A phenylalanine on a strand of the target, a GreA/GreB family elongation factor from Comamonadaceae, marks this binding site, with two leucines nearby and polar residues around them. The binder is a nanobody of 119 residues. All structures and binding effects here are computed, and none has been measured.

Target sequence: MASLSYAERTLTQLDVARLSRRLPNDKSSPLVDWLDEATVVEATQVPDDLITMNSLFMVEDLQSGETKNIKICYPESADPAHGNISVLSPVGASFLGRRVGETVVWRSPQGKEHSALVKQVLFQPEACGDYAL

Starting nanobody: EVQLVESGGGVVQPGGSLRLSCAASGSTSGISVMAWYRQAPGKQRELVALIADDGMIESADSVKGRFTISRVNAKDTVYLQMNSLRPEDTALYYCYMSLVRGGRIYRYWGQGTLVTVSS

Predicted starting complex, target first:
Amino acid sequence: MASLSYAERTLTQLDVARLSRRLPNDKSSPLVDWLDEATVVEATQVPDDLITMNSLFMVEDLQSGETKNIKICYPESADPAHGNISVLSPVGASFLGRRVGETVVWRSPQGKEHSALVKQVLFQPEACGDYAL
Amino acid sequence: EVQLVESGGGVVQPGGSLRLSCAASGSTSGISVMAWYRQAPGKQRELVALIADDGMIESADSVKGRFTISRVNAKDTVYLQMNSLRPEDTALYYCYMSLVRGGRIYRYWGQGTLVTVSS
Repeated sequence: MASLSYAERTLTQLDVARLSRRLPNDKSSPLVDWLDEATVVEATQVPDDLITMNSLFMVEDLQSGETKNIKICYPESADPAHGNISVLSPVGASFLGRRVGETVVWRSPQGKEHSALVKQVLFQPEACGDYAL
Repeated sequence: EVQLVESGGGVVQPGGSLRLSCAASGSTSGISVMAWYRQAPGKQRELVALIADDGMIESADSVKGRFTISRVNAKDTVYLQMNSLRPEDTALYYCYMSLVRGGRIYRYWGQGTLVTVSS
């Protein structure tokens, strides 16, 4: 939880604008802790190892060693059973704006601590010239 | 090096169907995502649908329920079944592949296949 505000996050201007419109007013979302402090770049300047909105990336669970694919999405598209994780969730807020090689730690709603290594970005809209996704 | 070759484009009336295919050849071993993009005249290129190695699929809202992406991993071939076509689906459709190999990501584009929907 607290480590989210320590992370150096990079976001596109479009993602900041869209996220700002979707944040809950109660300021309980983990995104509120760091969104205003993120480094903002133009979509054309995004490094290709950065997790942006709608990116698909592979992580390694540091407890089990297993890998899995995650896509960070807006809440209306969330489907956690298939790896589509809402950006407003603890998991989604922990990965957004991070890069390959970073270790990400988050706490589940049940209070358990989880950690994973960002292994690779498999699909990033901006790398494909898709700035409207 | 990977080469992507699209086929299946053509002219069709509104309400019709087409099936696009894209075959990847060359050094295709690795973890990959395959996708279809389209670009209409005067518009930005947009994602139509994607499919990952693990079967994860996403489609643009504008085509959900009408277009279906599928993939044959053993043949490195991706398909786009396009039903209930509309004039606004008229575009050049591109096959795309990202490939992760040796810790690096490589990105490939096809030449495109034209789909025209007109009455």

Numbering runs sequentially along each chain and follows no antibody scheme. Each candidate carries mutations in the nanobody and is compared with the incumbent, the best design so far.

## Candidate 1

What follows from histidine in place of Val100 and leucine in place of Ile105, CDR3 residues that touch the target's Gln120 and Leu122 respectively?

Prediction: The modelled interface deteriorates sharply. No reliable binding arrangement emerges, and neither mutation can be blamed individually.

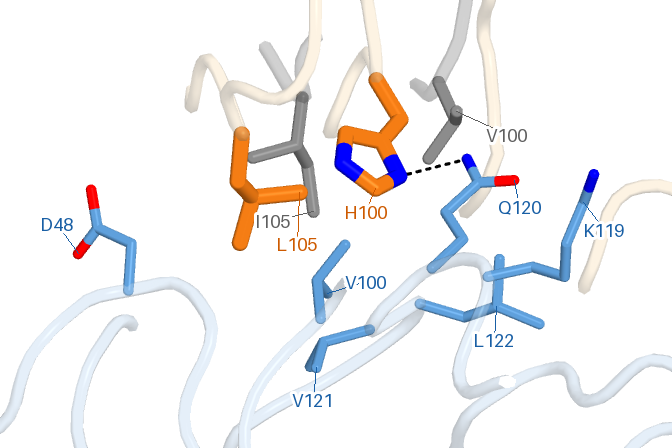
His100 and Leu105 near target Gln120 and Leu122, with old side chains gray, new ones orange and target residues blue. Dashes in these pictures mark polar contacts in a single prediction; the text follows the consensus of the predictions, so the two can differ.

## Candidate 2

In CDR2, Ala52 grazes the target's Leu56, while Asp54 hydrogen-bonds to its Asn69. How do leucine in place of Ala52 and glutamate in place of Asp54 fare?

Prediction: The calculation strongly favors the pair, which becomes the incumbent. Leu52 rests against target Leu56 and Asn69, while Glu54 makes no lasting contact. Added nonpolar packing may outweigh the lost hydrogen bond, though the mutations are not separated.

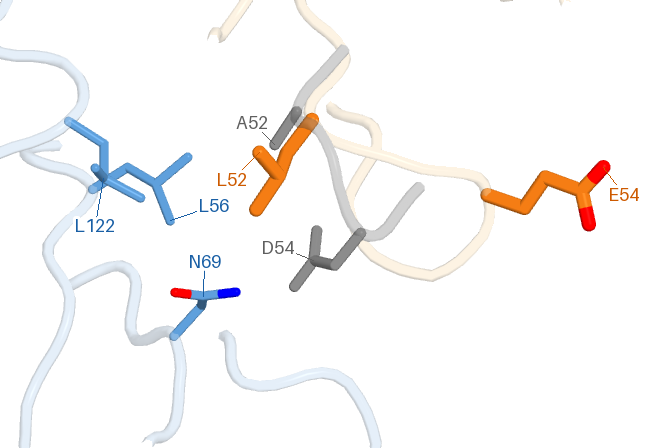
Leu52 and Glu54 with target Leu56, Asn69 and Leu122.

## Candidate 3

Ile31 in CDR1 contacts target Met58 and Leu122, and Tyr96 in CDR3 contacts target Phe123 and Cys128. What about valine in place of Ile31 and proline in place of Tyr96?

Prediction: They are predicted to be highly deleterious, leaving the binding position uncertain. Proline removes an aromatic ring and may distort the strand, but valine could also contribute.

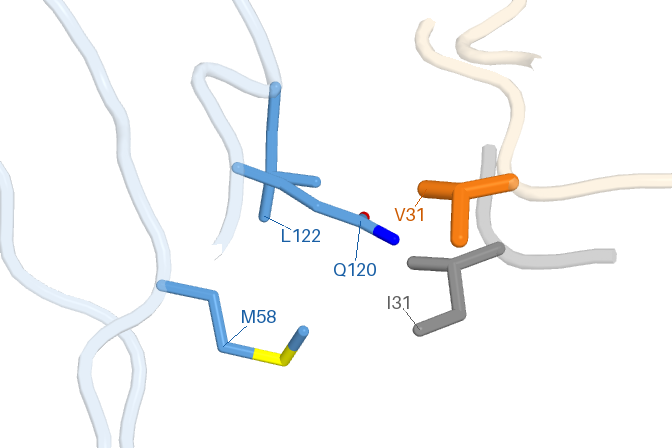
Val31 with target Met58, Gln120 and Leu122.

## Candidate 4

Ile105 lies against the target's Leu122. What does valine in place of Ile105 do?

Prediction: The modelled interface improves, and Val105 is carried forward. It only brushes target Gln120 and Val121, but the nanobody's Tyr37 gains a hydrogen bond to target Asp130. Perhaps the shorter side chain lets the surfaces settle together.

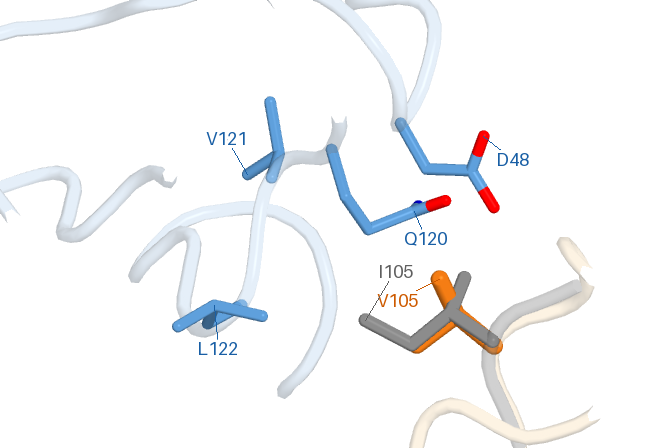
Val105 with target Gln120, Val121 and Leu122.

## Candidate 5

Ser98 in CDR3 hydrogen-bonds to the backbone of target Leu122, and Val105 skims target Gln120 and Val121. What comes of glutamine in place of Ser98 with isoleucine in place of Val105?

Prediction: This candidate is heavily disfavored and yields no dependable complex. Glutamine may be too long for serine's bond, although undoing the previous mutation confounds the result.

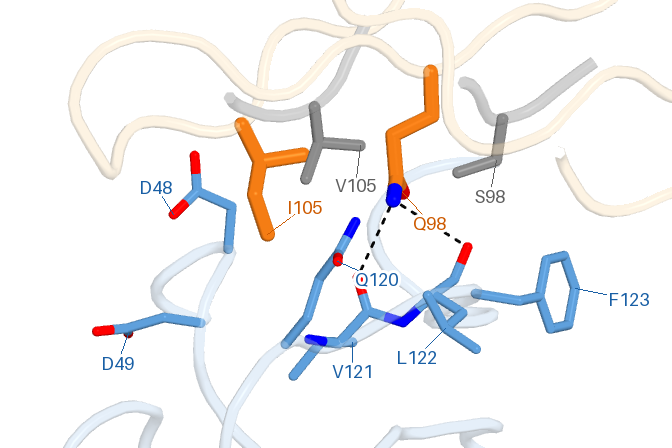
Gln98 and Ile105 with target Gln120, Val121, Leu122 and Phe123.

## Candidate 6

What is the effect of tryptophan in place of Ser98, the partner of target Leu122's backbone?

Prediction: A large deterioration follows, with no trustworthy placement of the nanobody. The bulky ring probably cannot fit where a small hydroxyl meets the target's main chain.

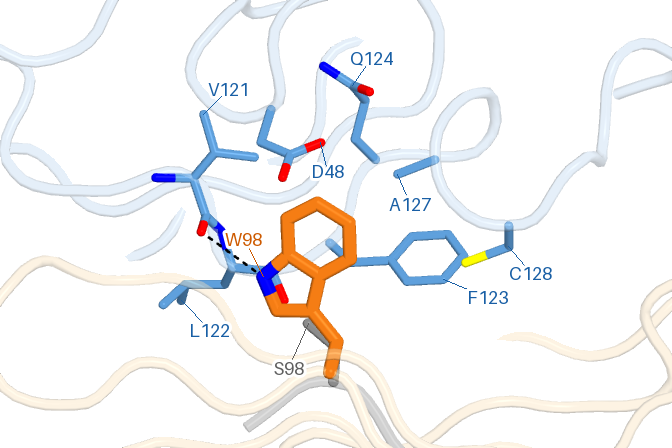
Trp98 with target Val121, Leu122 and Phe123.

## Candidate 7

Asp53 in CDR2 has no persistent target contact, while Ser98 bonds to target Leu122. How does the calculation treat threonine in place of each?

Prediction: It strongly disfavors them and finds no convincing complex. Threonine keeps the hydroxyl at 98, but its extra methyl may crowd the site. An indirect cost of losing Asp53 is also possible.

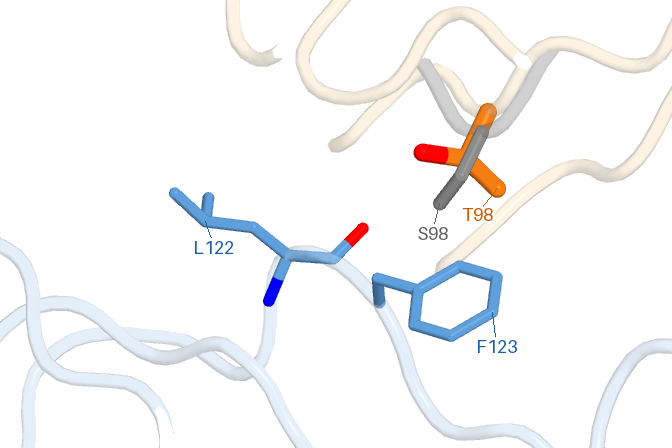
Thr98, laid onto the earlier design's pose, with target Leu122 and Phe123.

## Candidate 8

Ile57 in CDR2 lightly touches target Asn84, and Val100 now meets target Gln120 and Leu122. What happens with valine in place of Ile57 and tyrosine in place of Val100?

Prediction: The pair is predicted to be neutral, so the incumbent stays. Val57 remains marginal, while Tyr100 keeps both contacts and reaches target Met58, and Val105 meets target Gln120. Position 100 seems to have room for a ring, without evident benefit.

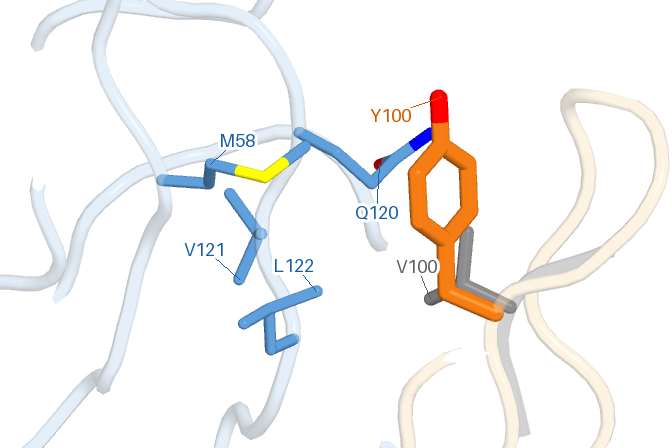
Tyr100 with target Met58, Gln120 and Leu122.

## Candidate 9

Ile57 grazes target Asn84, and Ser98 bonds to target Leu122. What about valine in place of Ile57 alongside asparagine in place of Ser98?

Prediction: The modelled interface deteriorates greatly, and its arrangement is unresolved. Val57 was part of a neutral candidate, so suspicion falls on asparagine, whose amide may not reproduce serine's geometry.

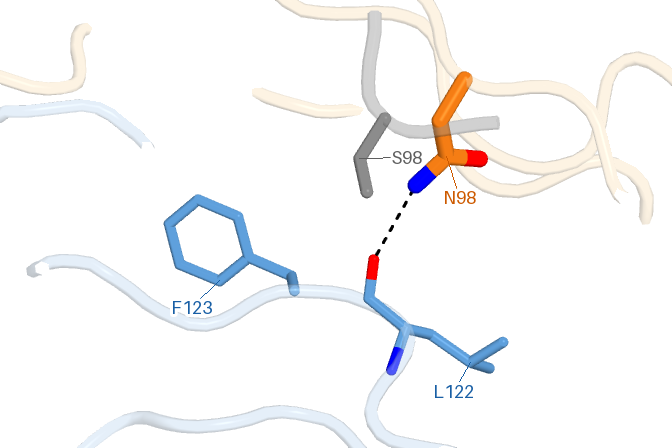
Asn98 with target Leu122 and Phe123.

## Candidate 10

Val33 in CDR1 sits against target Leu122 and Phe123, with Ile57 just reaching target Asn84. How do isoleucine in place of Val33 and arginine in place of Ile57 compare?

Prediction: They are markedly disfavored. Ile33 adds contact with target Leu56, and Arg57 finds no stable partner. The nanobody's Glu58 gains a salt bridge to target Lys71 and its Gly103 a backbone hydrogen bond to target Gln120, but Tyr37 loses target Asp130. This suggests an unhelpful shift, attributable to either mutation.

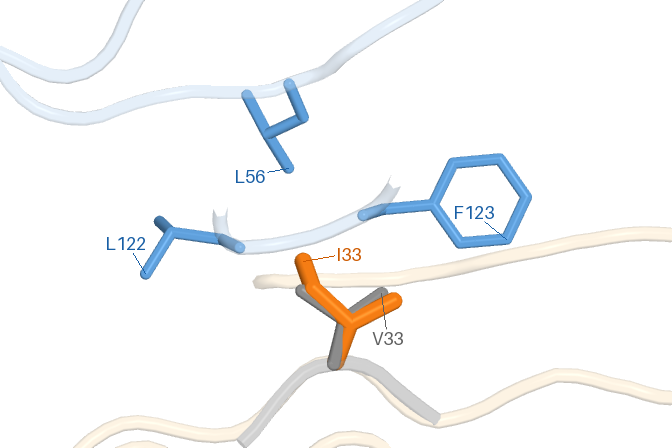
Ile33 with target Leu56, Leu122 and Phe123.

## Candidate 11

What results from methionine in place of Ser98, whose hydroxyl bonds to target Leu122?

Prediction: The mutation is predicted to be strongly deleterious. Met98 touches target Gln120 and Leu122 but lacks the hydrogen bond. Although Glu58 gains a salt bridge to target Lys71, Tyr37 loses target Asp130 and Tyr96 loses target Phe123. The longer chain may wedge the surfaces apart.

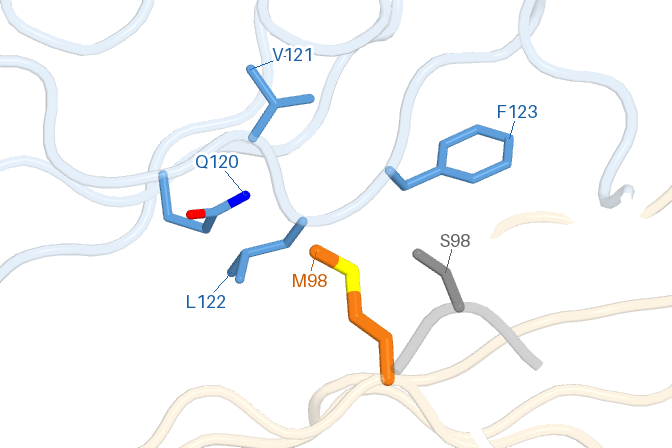
Met98 with target Gln120, Leu122 and Phe123.

## Candidate 12

Met56 in CDR2 contacts target Leu56, Asn69 and Gly83, while Gly103 in CDR3 skims target Gln120. What do tyrosine in place of Met56 and asparagine in place of Gly103 bring?

Prediction: The calculation disfavors them by a wide margin, offering no credible complex. A rigid ring may suit this patch less than flexible methionine, or CDR3 may need glycine's freedom.

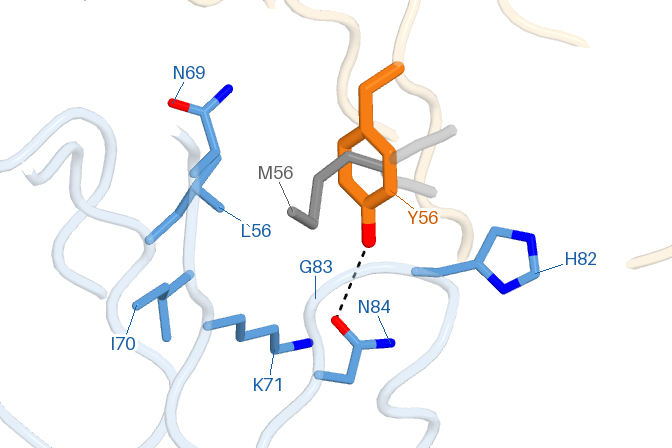
Tyr56 with target Leu56, Asn69, Lys71 and Gly83.

## Candidate 13

Leu52 now contacts target Leu56, Asn69 and Leu122, and Glu58 in CDR2 leans on target Lys71. What follows from threonine in place of Leu52 and proline in place of Glu58?

Prediction: The modelled interface deteriorates severely. Thr52 only grazes target Leu56, and Pro58 merely brushes target Asn84. Lost packing at both positions is a plausible cause, and proline may also strain the backbone.

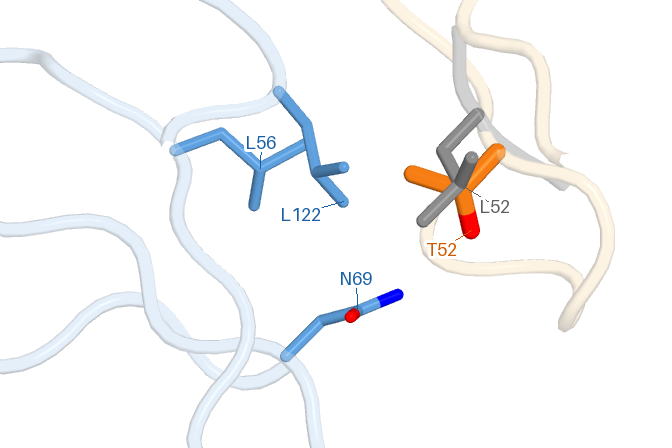
Thr52 with target Leu56, Asn69 and Leu122.

## Candidate 14

With Glu58 against target Lys71 and Val105 skimming target Gln120 and Val121, how do isoleucine in place of Glu58 and leucine in place of Val105 fare?

Prediction: The combination is heavily disfavored. Ile58 touches target Lys71 and Phe123, while Leu105 stays peripheral. The nanobody's Arg45 gains a bond to target Cys128's backbone, but Val33 and Tyr96 lose target Phe123, and Tyr37 loses its bond to target Asp130. Either mutation might displace the central contacts.

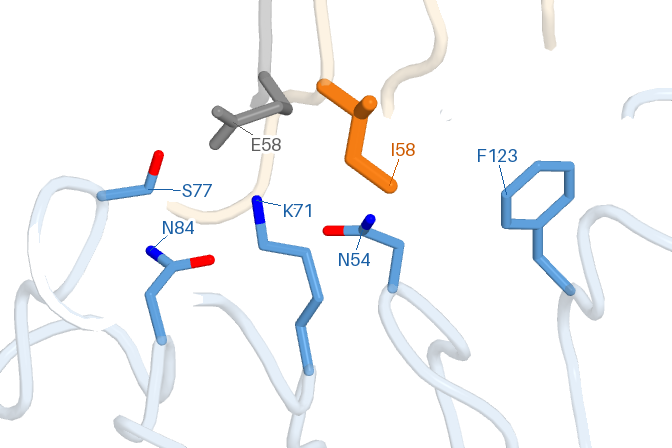
Ile58 with target Lys71, Asn84 and Phe123.

## Candidate 15

Val33 nestles against target Leu122 and Phe123. What does phenylalanine in place of Val33 do?

Prediction: It is predicted to be highly deleterious, with no well-defined complex. The patch is hydrophobic, but probably too tight for another ring.

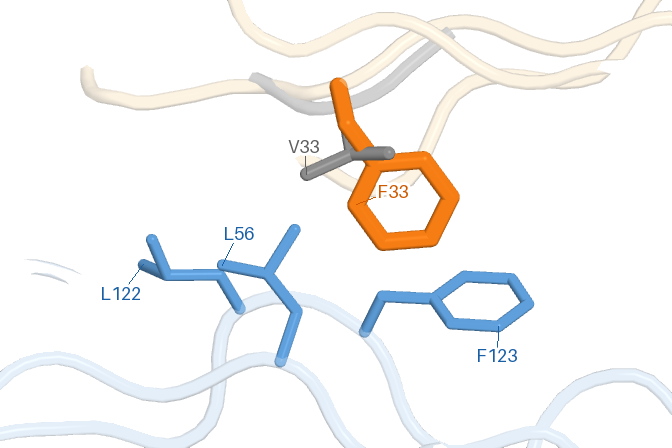
Phe33, laid onto the earlier design's pose, with target Leu56, Leu122 and Phe123.

## Candidate 16

Gly55 in CDR2 grazes target His82, and Glu58 contacts target Lys71. What about aspartate in place of Gly55 and serine in place of Glu58?

Prediction: The pair is predicted to be beneficial and becomes the incumbent. Asp55 brushes target Ala81, His82 and Gly83, and Ser58 retains target Lys71. Met56 now reaches that lysine too, while Ile57's backbone hydrogen-bonds to target Asn84. CDR2 appears to sit closer, though neither mutation can claim sole credit.

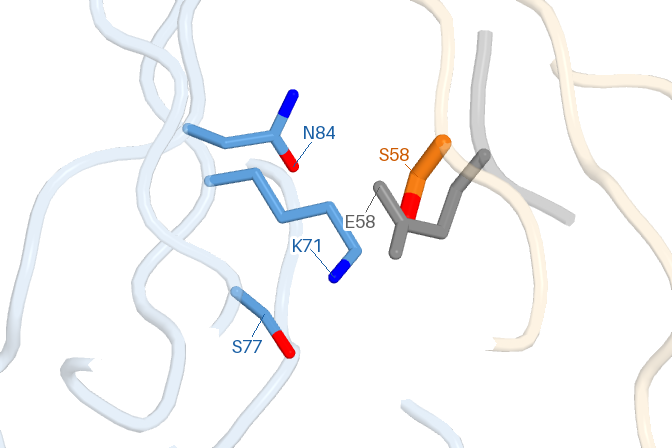
Ser58 with target Lys71, Ser77 and Asn84.

## Candidate 17

Met56 spans target Leu56, Asn69, Ile70, Lys71 and Gly83, and Ile57's backbone bonds to target Asn84. What happens with leucine in place of each?

Prediction: The modelled interface is essentially unchanged, and the incumbent stands. The nanobody's Leu56 keeps only target Leu56 and Asn69, while Leu57 retains the backbone bond and adds target His82. Gain and loss may cancel.

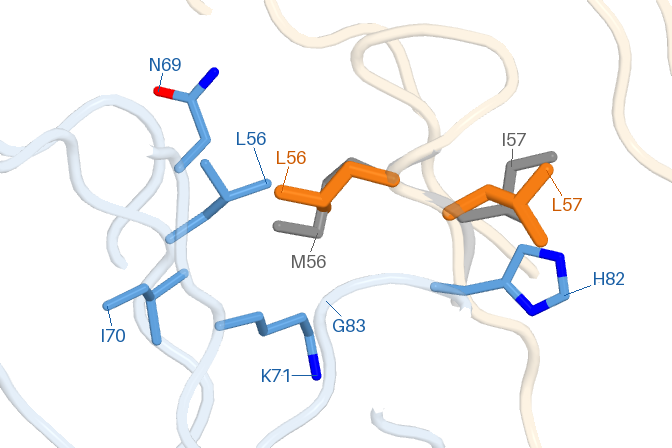
Nanobody Leu56 and Leu57 with target Leu56, Asn69 and His82.

## What the predictions favor

The best design is candidate 16, which carries Leu52, Glu54, Asp55, Ser58 and Val105. Its interface is confidently modelled and strongly favored over the starting one.

Final nanobody: EVQLVESGGGVVQPGGSLRLSCAASGSTSGISVMAWYRQAPGKQRELVALILDEDMISSADSVKGRFTISRVNAKDTVYLQMNSLRPEDTALYYCYMSLVRGGRVYRYWGQGTLVTVSS

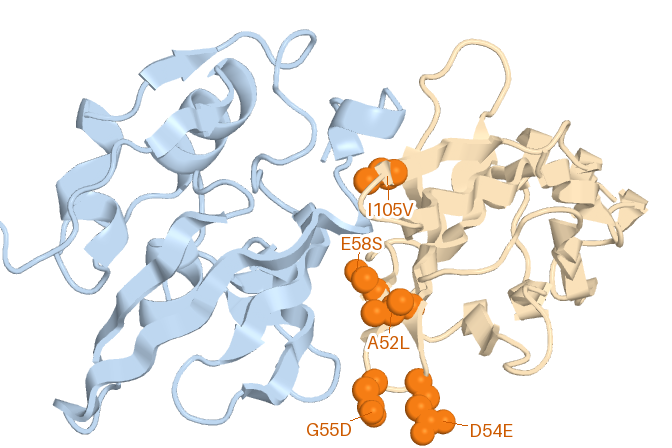
The final complex, with the target pale blue, the nanobody pale orange and side chains differing from the start as orange spheres.

The predictions favor close-fitting cover for the target's Leu122 and Phe123, supplied by the nanobody's Ile31, Val33, Leu50, Tyr96 and Val100. The backbone of target Leu122 appears to need serine at 98, since every candidate replacing it is strongly disfavored. Target Leu56 and Asn69 suit nonpolar chains at 52 and 56, with small residues at 58 and 105 accompanying better modelled interfaces.

Around this center, the nanobody's Tyr37 bonds to target Asp130, Ile57's backbone bonds to target Asn84, Arg107 pairs with target Asp48, and Trp109 covers target Cys128. The calculations argue against extra bulk at 33 or 98, and against gaining peripheral contacts, even a salt bridge to target Lys71, at the expense of target Phe123 or Asp130.